Designing a minibinder against lithostathine-1-beta-like from Saccostrea cucullata

The site on this target posed a problem of mixed chemistry: a largely nonpolar helical surface, interrupted by an arginine and bordered by a loop bearing both acidic and basic side chains. A binder had to cover the greasy surface while accommodating those charges. All structures and effects described here were predicted, and no binding measurements contributed.

Target sequence: MQTKLLFSIGIVFGLSTLTNSKKVCEAGWVPYGDYCYYFSKAIRTFNDAVPSCYGVSAVLVEPNTIAEERWMLLQSVVRGIKNIWIGVTDLLENHTFVYISNGNNVQEAYNNWDKGQPDPGNTEHCVALADEYKGWHDYSCGQKFHFVCKKPKN

Starting binder, 63 residues: MLTRAEKRKDIRALRKLLRAALDEYAIDPEYRPGIGSIIKSINADIKRLYEELADDGDDDDDD

Folding the sequences together gives this model.
Amino acid sequence: MQTKLLFSIGIVFGLSTLTNSKKVCEAGWVPYGDYCYYFSKAIRTFNDAVPSCYGVSAVLVEPNTIAEERWMLLQSVVRGIKNIWIGVTDLLENHTFVYISNGNNVQEAYNNWDKGQPDPGNTEHCVALADEYKGWHDYSCGQKFHFVCKKPKN
Amino acid sequence: MLTRAEKRKDIRALRKLLRAALDEYAIDPEYRPGIGSIIKSINADIKRLYEELADDGDDDDDD
């Protein structure tokens, strides 16, 4: 009791500060707001990126605000990432882009389409956030891009 | 469409992000040229949101 009690007092003041900074998100994940984000090392097709995020108890990111999206771009640029898959597709109904998680039409929610996007063609059904355009473009779902997984903080 | 409160929240978040981006850029501007482009985008977003708040003056009656 005696030595552990003295050490516990020191732990409460010092280690709580340290563990709070490290406990925000697990190693390899980046905190923003109430969430943790994983910026993938690998590039994958859209159809492979989605289950990759599910496999780590997360979802393919769906940006909710312009501030979140700009933060993701900044994080991407410092990692040398130019394009990231986001959880938006029109695979269920052509030309109707929805968030995968809830099926909501992005035209009735937050979106950041680059000018002239989405492309009116019939071959680009998946959406990436592209640093070149600072916004959303649709692409062939078979393209391989980095992706970002998002999950709540513990 | 964002409410006025949501626009103000976005502006605050973007200004915090802008400060962080400027600090990162100052460390090594030559090594971090892509950050400069993001800084320009953040400034444009902030300017746009302030302009929207000014244009929404007629909607101030929404409590």
């Amino acid at each position: 009791m005696q030595t552990k009690l003295l050490f516990s007092i020191g732990i409460v003041f010092g280690l709580s500060t340290l563990t709070n900074s490290k406990k925000v998100c697990e190693a390899g994940w980046v905190p923003y707001g109430d969430y943790c984000y994983y910026f993938s090392k690998a590039i994958r097709t859209f159809n492979d990126a989605v289950p990759s995020c599910y496999g780590v108890s997360a979802v393919l990111v769906e940006p909710n605000t312009i501030a979140e999206e700009r933060w993701m771009l900044l994080q991407s640029v410092v990692r040398g990432i130019k394009n990231i898959w986001i959880g938006v597709t029109d695979l269920l109904e052509n030309h109707t882009f929805v968030y995968i998680s809830n099926g909501n039409n992005v035209q009735e929610a937050y979106n950041n389409w680059d000018k002239g996007q989405p492309d009116p063609g019939n071959t680009e059904h998946c959406v990436a956030l592209a640093d070149e355009y600072k916004g959303w473009h649709d692409y062939s779902c078979g393209q391989k891009f980095h992706f970002v997984c998002k999950k709540p903080k513990n | 469409m964002l409410t006025r409160a949501e626009k103000r929240k976005d502006i605050r978040a973007l200004r915090k992000l802008l400060r962080a981006a400027l600090d990162e850029y100052a460390i090594d501007p030559e090594y971090r040229p892509g950050i400069g482009s993001i800084i320009k985008s953040i400034n444009a977003d902030i300017k746009r949101l302030y302009e929207e708040l000014a244009d929404d003056g007629d909607d101030d009656d929404d409590d």

The starting binder used two helices. From the first, Asp10, Leu14, Leu17 and Ala21 followed the target's helical surface from Ile66 to Leu74. From the second, Ile35, Ile38, Ser41 and Ile42 covered target Arg70, Leu73, Leu74 and Val77. Binder Ser37 hydrogen-bonded to target Lys134, and Asp45 formed a salt bridge with target Arg70. Each round mutated the best binder so far, called the parent sequence, and was compared with it.

Round 1. Ala21Phe and Ser37Arg together increased predicted affinity. In the first helix, Phe21 kept alanine's contact with target Leu74 and also reached Val78. In the second, Arg37 exchanged serine's hydrogen bond to target Lys134 for a salt bridge and backbone hydrogen bond with Asp131, and lay against Glu132. Binder Arg32 also gained target Val77, while Ile35 lost Leu74. Arginine plausibly suited the acidic loop, but neither mutation could be credited alone. Both entered the parent sequence.

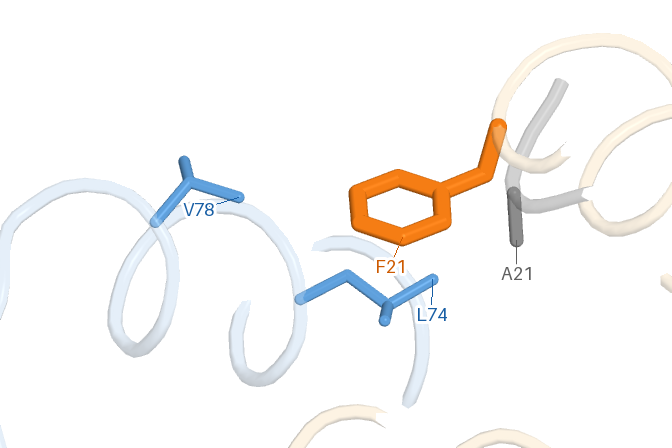
Ala21Phe near target Leu74 and Val78, with the old side chain gray, the new one orange and target residues blue. Here and below, any dashes link polar atoms that lie close in one sampled model; the text follows the consensus of the predictions, so the two can differ.

Round 2. Leu17Pro caused a large decrease in predicted affinity. Leucine had extended from the first helix onto target Arg70, Trp71 and Leu74, and the variant could not be placed reliably. Proline probably removed this central packing while also disturbing the helix, since it lacks a backbone amide hydrogen. Leu17 stayed.

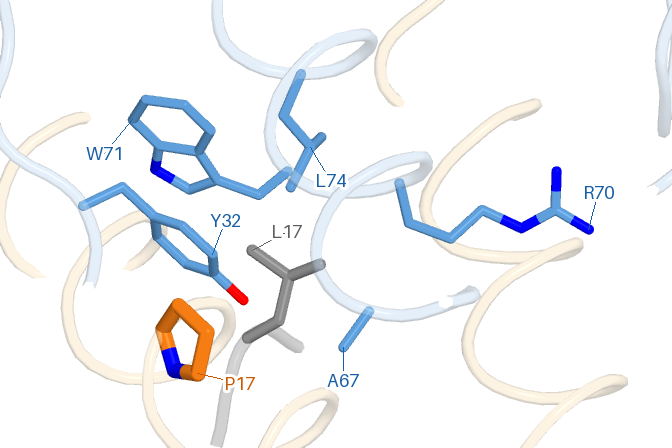
Leu17Pro with target Tyr32, Ala67, Arg70, Trp71 and Leu74.

Round 3. With Asp10Pro, predicted affinity decreased. Aspartate had rested against target Ile66, which proline only grazed. Weaker contact or strain in the first helix could each have been responsible, and the mutation was dropped.

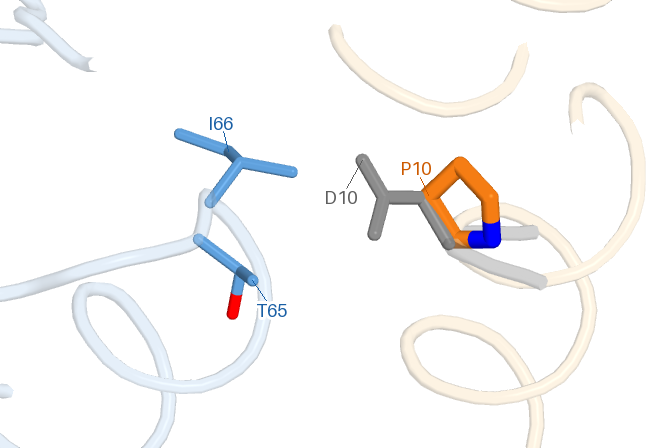
Asp10Pro beside target Thr65 and Ile66.

Round 4. Gly34Pro combined with Arg37Ser decreased predicted affinity. Pro34, early in the second helix, sat more firmly on target Val77 than glycine had. Ser37 regained the hydrogen bond to target Lys134 but gave up arginine's interactions with Asp131 and Glu132. Binder Pro33, Ile35 and Ile38 gained contacts, while Phe21 and Arg32 each lost one. The missing salt bridge was a plausible cause, though proline may have contributed. Neither mutation was kept.

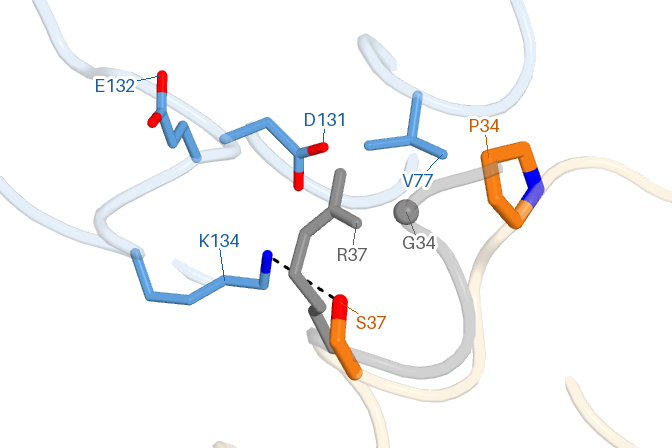
Arg37Ser and Gly34Pro with target Val77, Asp131, Glu132 and Lys134.

Round 5. Leu17Ala decreased predicted affinity sharply, leaving no trustworthy model of the complex. Alanine suits helices, so backbone disruption was an unlikely explanation. Its methyl group was probably too short to replace leucine against target Arg70, Trp71 and Leu74. The parent sequence stood.

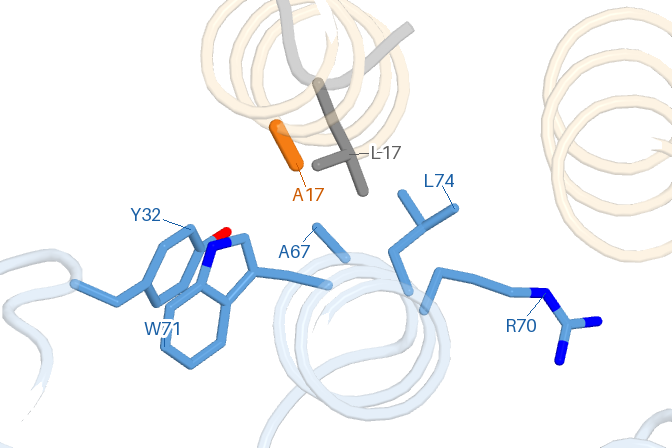
Leu17Ala with target Tyr32, Ala67, Arg70, Trp71 and Leu74.

Round 6. Pairing Phe21Tyr with Asp45Phe produced a large decrease in predicted affinity, and the binder's placement became uncertain. Tyrosine added a hydroxyl to the ring that had covered target Leu74 and Val78. Phenylalanine replaced the second-helix carboxylate that had paired with target Arg70 beside Ile66. Either could have hurt, and both were discarded.

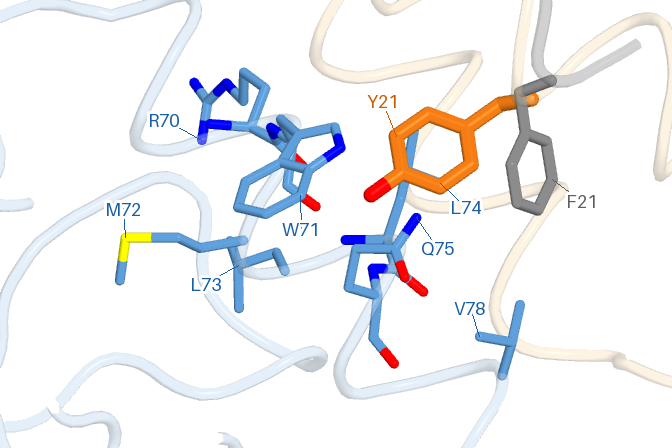
Phe21Tyr laid onto the earlier design's pose, with target Arg70, Trp71, Met72, Leu73, Leu74, Gln75 and Val78.

Round 7. Leu17Met and Phe21Ile left predicted affinity about the same. Met17 retained target Arg70 and Trp71 and touched Ala67 in place of Leu74. Ile21 held target Leu74 but no longer reached Val78. Methionine apparently supplied enough nonpolar bulk at position 17, although the two mutations may have offset each other. The parent sequence was retained.

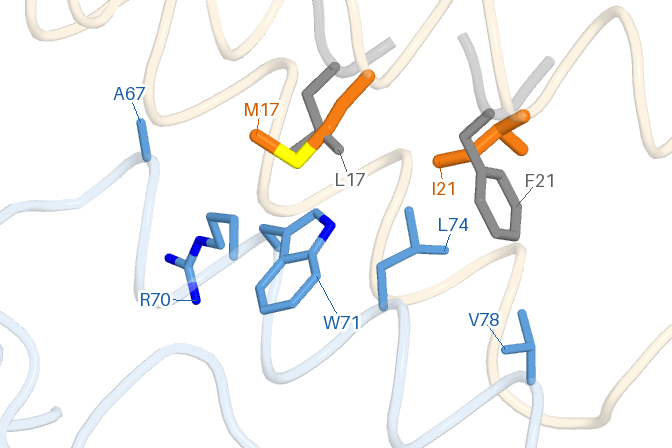
Leu17Met and Phe21Ile with target Ala67, Arg70, Trp71, Leu74 and Val78.

Round 8. Predicted affinity decreased steeply with Asp45Trp. Aspartate had contacted target Ile66 and balanced the charge of Arg70, whereas tryptophan gave no dependable binding arrangement. As in round 6, a bulky neutral ring had replaced a small acid, suggesting lost charge pairing, crowding or both. Asp45 remained.

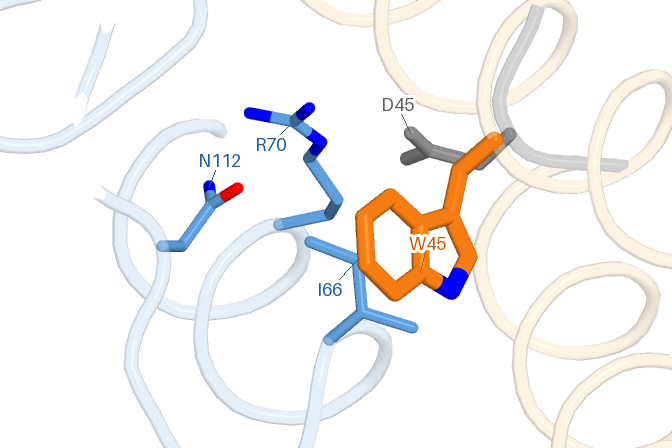
Asp45Trp laid onto the earlier design's pose, with target Ile66, Arg70 and Asn112.

Round 9. Arg37Glu with Ile38Leu decreased predicted affinity. Glu37 made no lasting contact where arginine had engaged target Asp131 and Glu132, as might be expected of an acid facing two others. Its neighbor Leu38 kept target Leu73 and Leu74 but lost Val77. The two effects could not be separated, and neither mutation went forward.

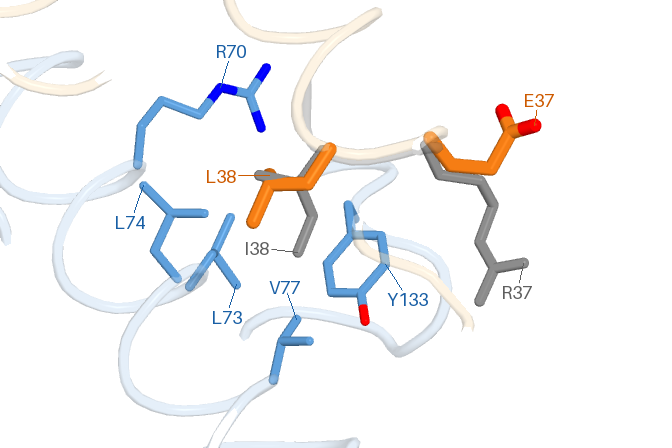
Ile38Leu and Arg37Glu, with the old binder laid onto the new pose, near target Arg70, Leu73, Leu74, Val77 and Tyr133.

Round 10. Ile38Phe brought a large decrease in predicted affinity. Isoleucine had fitted against target Leu73, Leu74 and Val77, and with phenylalanine no convincing complex emerged. Both side chains are nonpolar, so the ring's size or shape was the likely problem. Ile38 stayed.

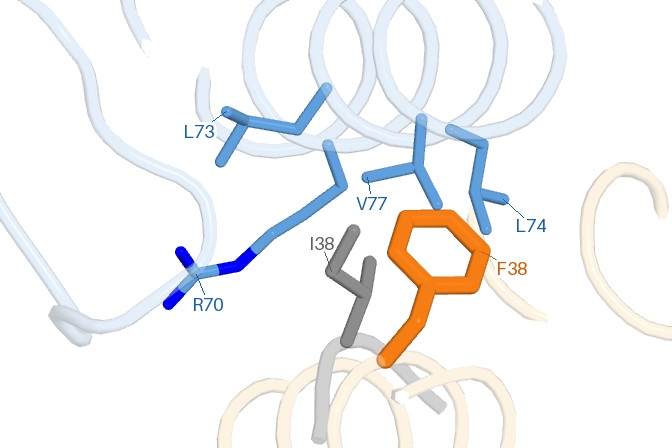
Ile38Phe laid onto the earlier design's pose, with target Arg70, Leu73, Leu74 and Val77.

Round 11. Ser41Leu increased predicted affinity. From the second helix, serine had only brushed target Arg70 and Lys134, while leucine settled against both. These residues have long hydrocarbon stems beneath their charged tips, which probably gave leucine a nonpolar surface to cover. Leu41 joined the parent sequence.

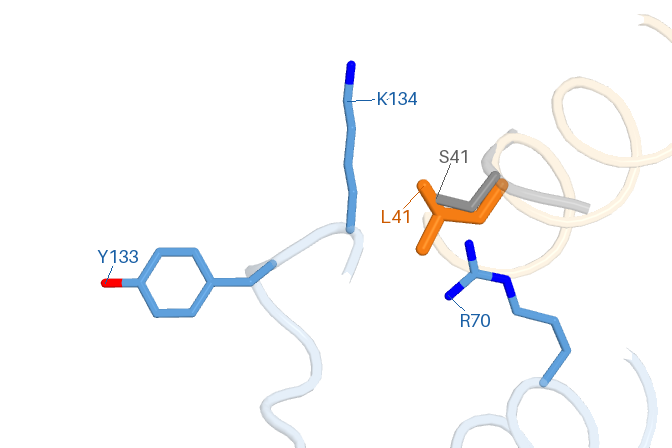
Ser41Leu with target Arg70, Tyr133 and Lys134.

Round 12. Under Ala13Leu, predicted affinity decreased. Leucine turned a marginal contact with target Ala67 into a full one, but the adjacent binder Leu14 lost target Ile66. The extra bulk may have nudged the first helix out of position. Ala13 was kept.

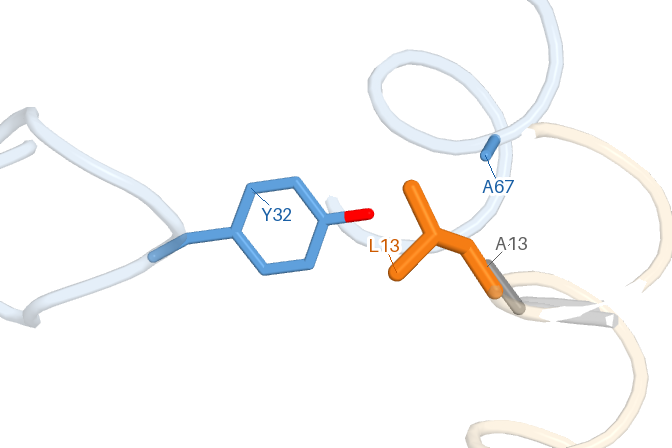
Ala13Leu, with the old binder laid onto the new pose, near target Tyr32 and Ala67.

Round 13. Arg32Leu and Gly34Trp jointly decreased predicted affinity. Binder Arg32, at the start of the second helix, had by now been resting on target Val78, and leucine made no persistent contact. Trp34 covered target Val77 more fully than glycine, and binder Tyr25 gained Val78. The contacts did not clearly explain the decrease, and both mutations were dropped.

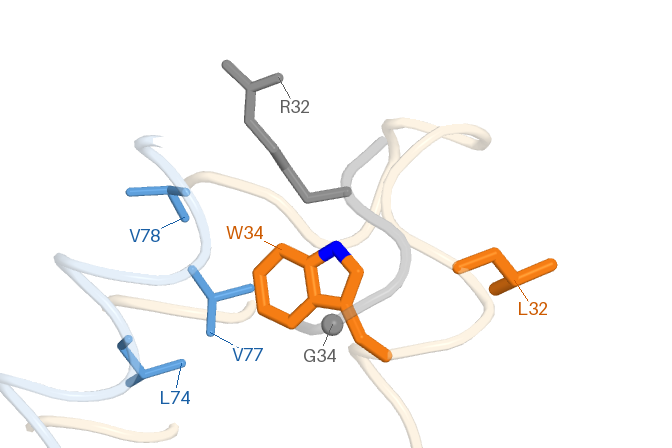
Gly34Trp and Arg32Leu with target Leu74, Val77 and Val78.

Round 14. Arg37Ser on its own decreased predicted affinity. The salt bridge and backbone hydrogen bond to target Asp131 disappeared, as did contact with Glu132, leaving serine in faint contact with Lys134. This isolated arginine's contribution and supported the inference that the loop favored a long, positive side chain. Arg37 stayed.

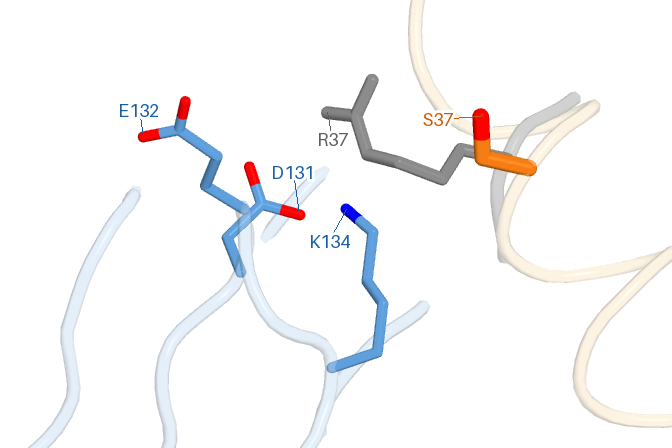
Arg37Ser with target Asp131, Glu132 and Lys134.

Round 15. Predicted affinity increased with Gly34Arg. Glycine had scarcely met target Val77. Arginine lay along it, hydrogen-bonded to the backbone of target Ile81 and formed a second salt bridge to Asp131. Binder Tyr31 also gained target Val77, and Ile38 gained Asp131. Proline and tryptophan had covered Val77 too, in paired mutations, so the polar interactions may have been what set arginine apart. Arg34 was carried forward.

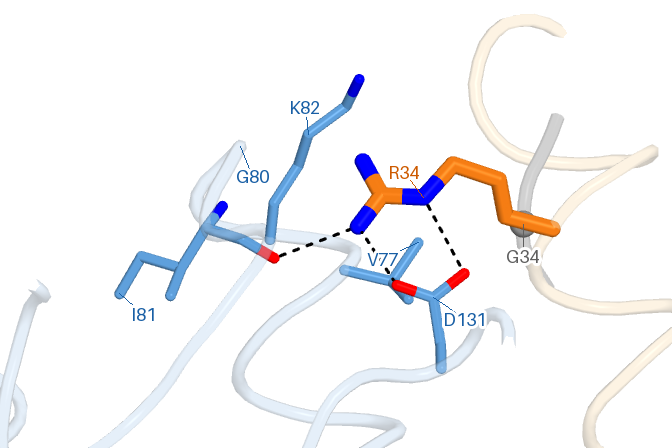
Gly34Arg with target Val77, Gly80, Ile81, Lys82 and Asp131.

Round 16. Leu41Glu decreased predicted affinity greatly. Glutamate still lay against target Arg70 and Lys134, so the contacts alone did not explain the result. No salt bridge appeared despite these positive neighbors, and the carboxylate may have been stripped of water without finding a partner. Leu41 was retained.

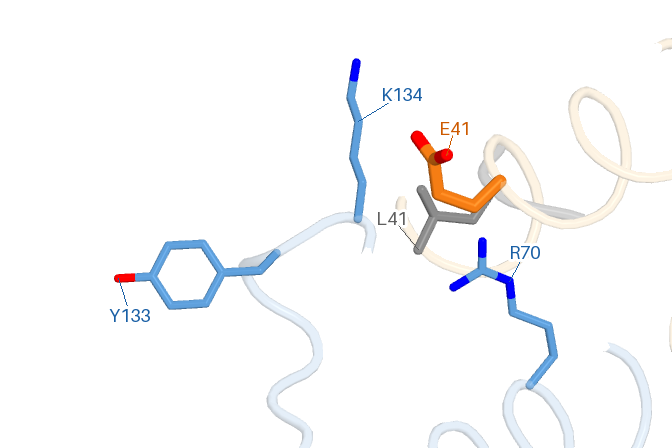
Leu41Glu with target Arg70, Tyr133 and Lys134.

Round 17. Phe21Ala increased predicted affinity. In this parent sequence the ring contacted only target Leu74, which alanine also reached, and binder Glu24 now gained target Val78. The smaller side chain may have let the first helix settle more comfortably. The result also suggested that Arg37 had driven the gain in round 1, although the surrounding sequence had since changed. Ala21 was adopted.

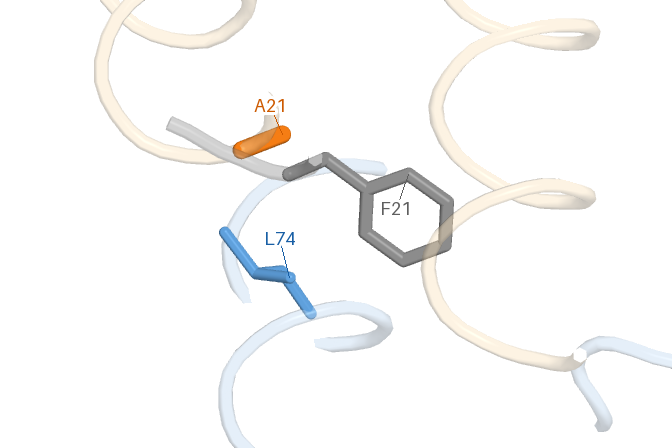
Phe21Ala beside target Leu74.

Round 18. Ala20Glu made no appreciable difference to predicted affinity. Alanine had no stable target contact from this first-helix position, and glutamate only skimmed target Trp71 and Leu74. The carboxylate probably stayed mostly in solvent. The parent sequence was unchanged.

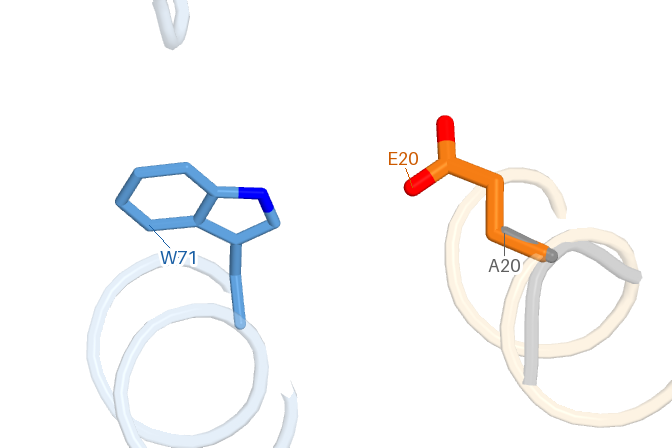
Ala20Glu near target Trp71.

The best design was the one from round 17, which differed from the start by Gly34Arg, Ser37Arg and Ser41Leu. Its predicted affinity was far higher, and its interface was modelled with confidence.

Final binder: MLTRAEKRKDIRALRKLLRAALDEYAIDPEYRPRIGRIIKLINADIKRLYEELADDGDDDDDD

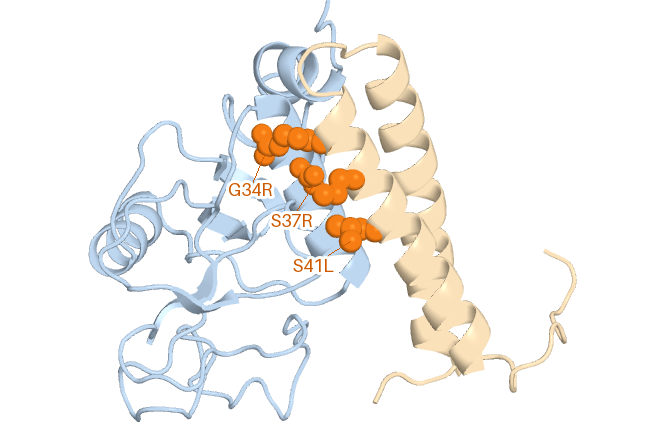
The final complex, with the target pale blue, the binder pale orange and side chains that differ from the start as orange spheres.

The predictions favored an aliphatic core against the target's helical surface. Binder position 17 needed a sizeable nonpolar side chain over target Arg70 and Trp71, with leucine retained and methionine apparently tolerated. Position 38 suited isoleucine against target Leu73, Leu74 and Val77, position 41 suited leucine between Arg70 and Lys134, and alanine sufficed at 21. Binder Leu14, Tyr31, Ile35 and Ile42 added packing but were never varied.

Around that core, the predictions favored matched charges: binder arginines at 34 and 37 for target Asp131, and aspartate at 45 for target Arg70. They disfavored proline at binder positions 10 and 17, small side chains at 17 and 37, leucine at 13, aromatic rings at 38 and 45, and glutamate at 41, even with two positive target residues beside it.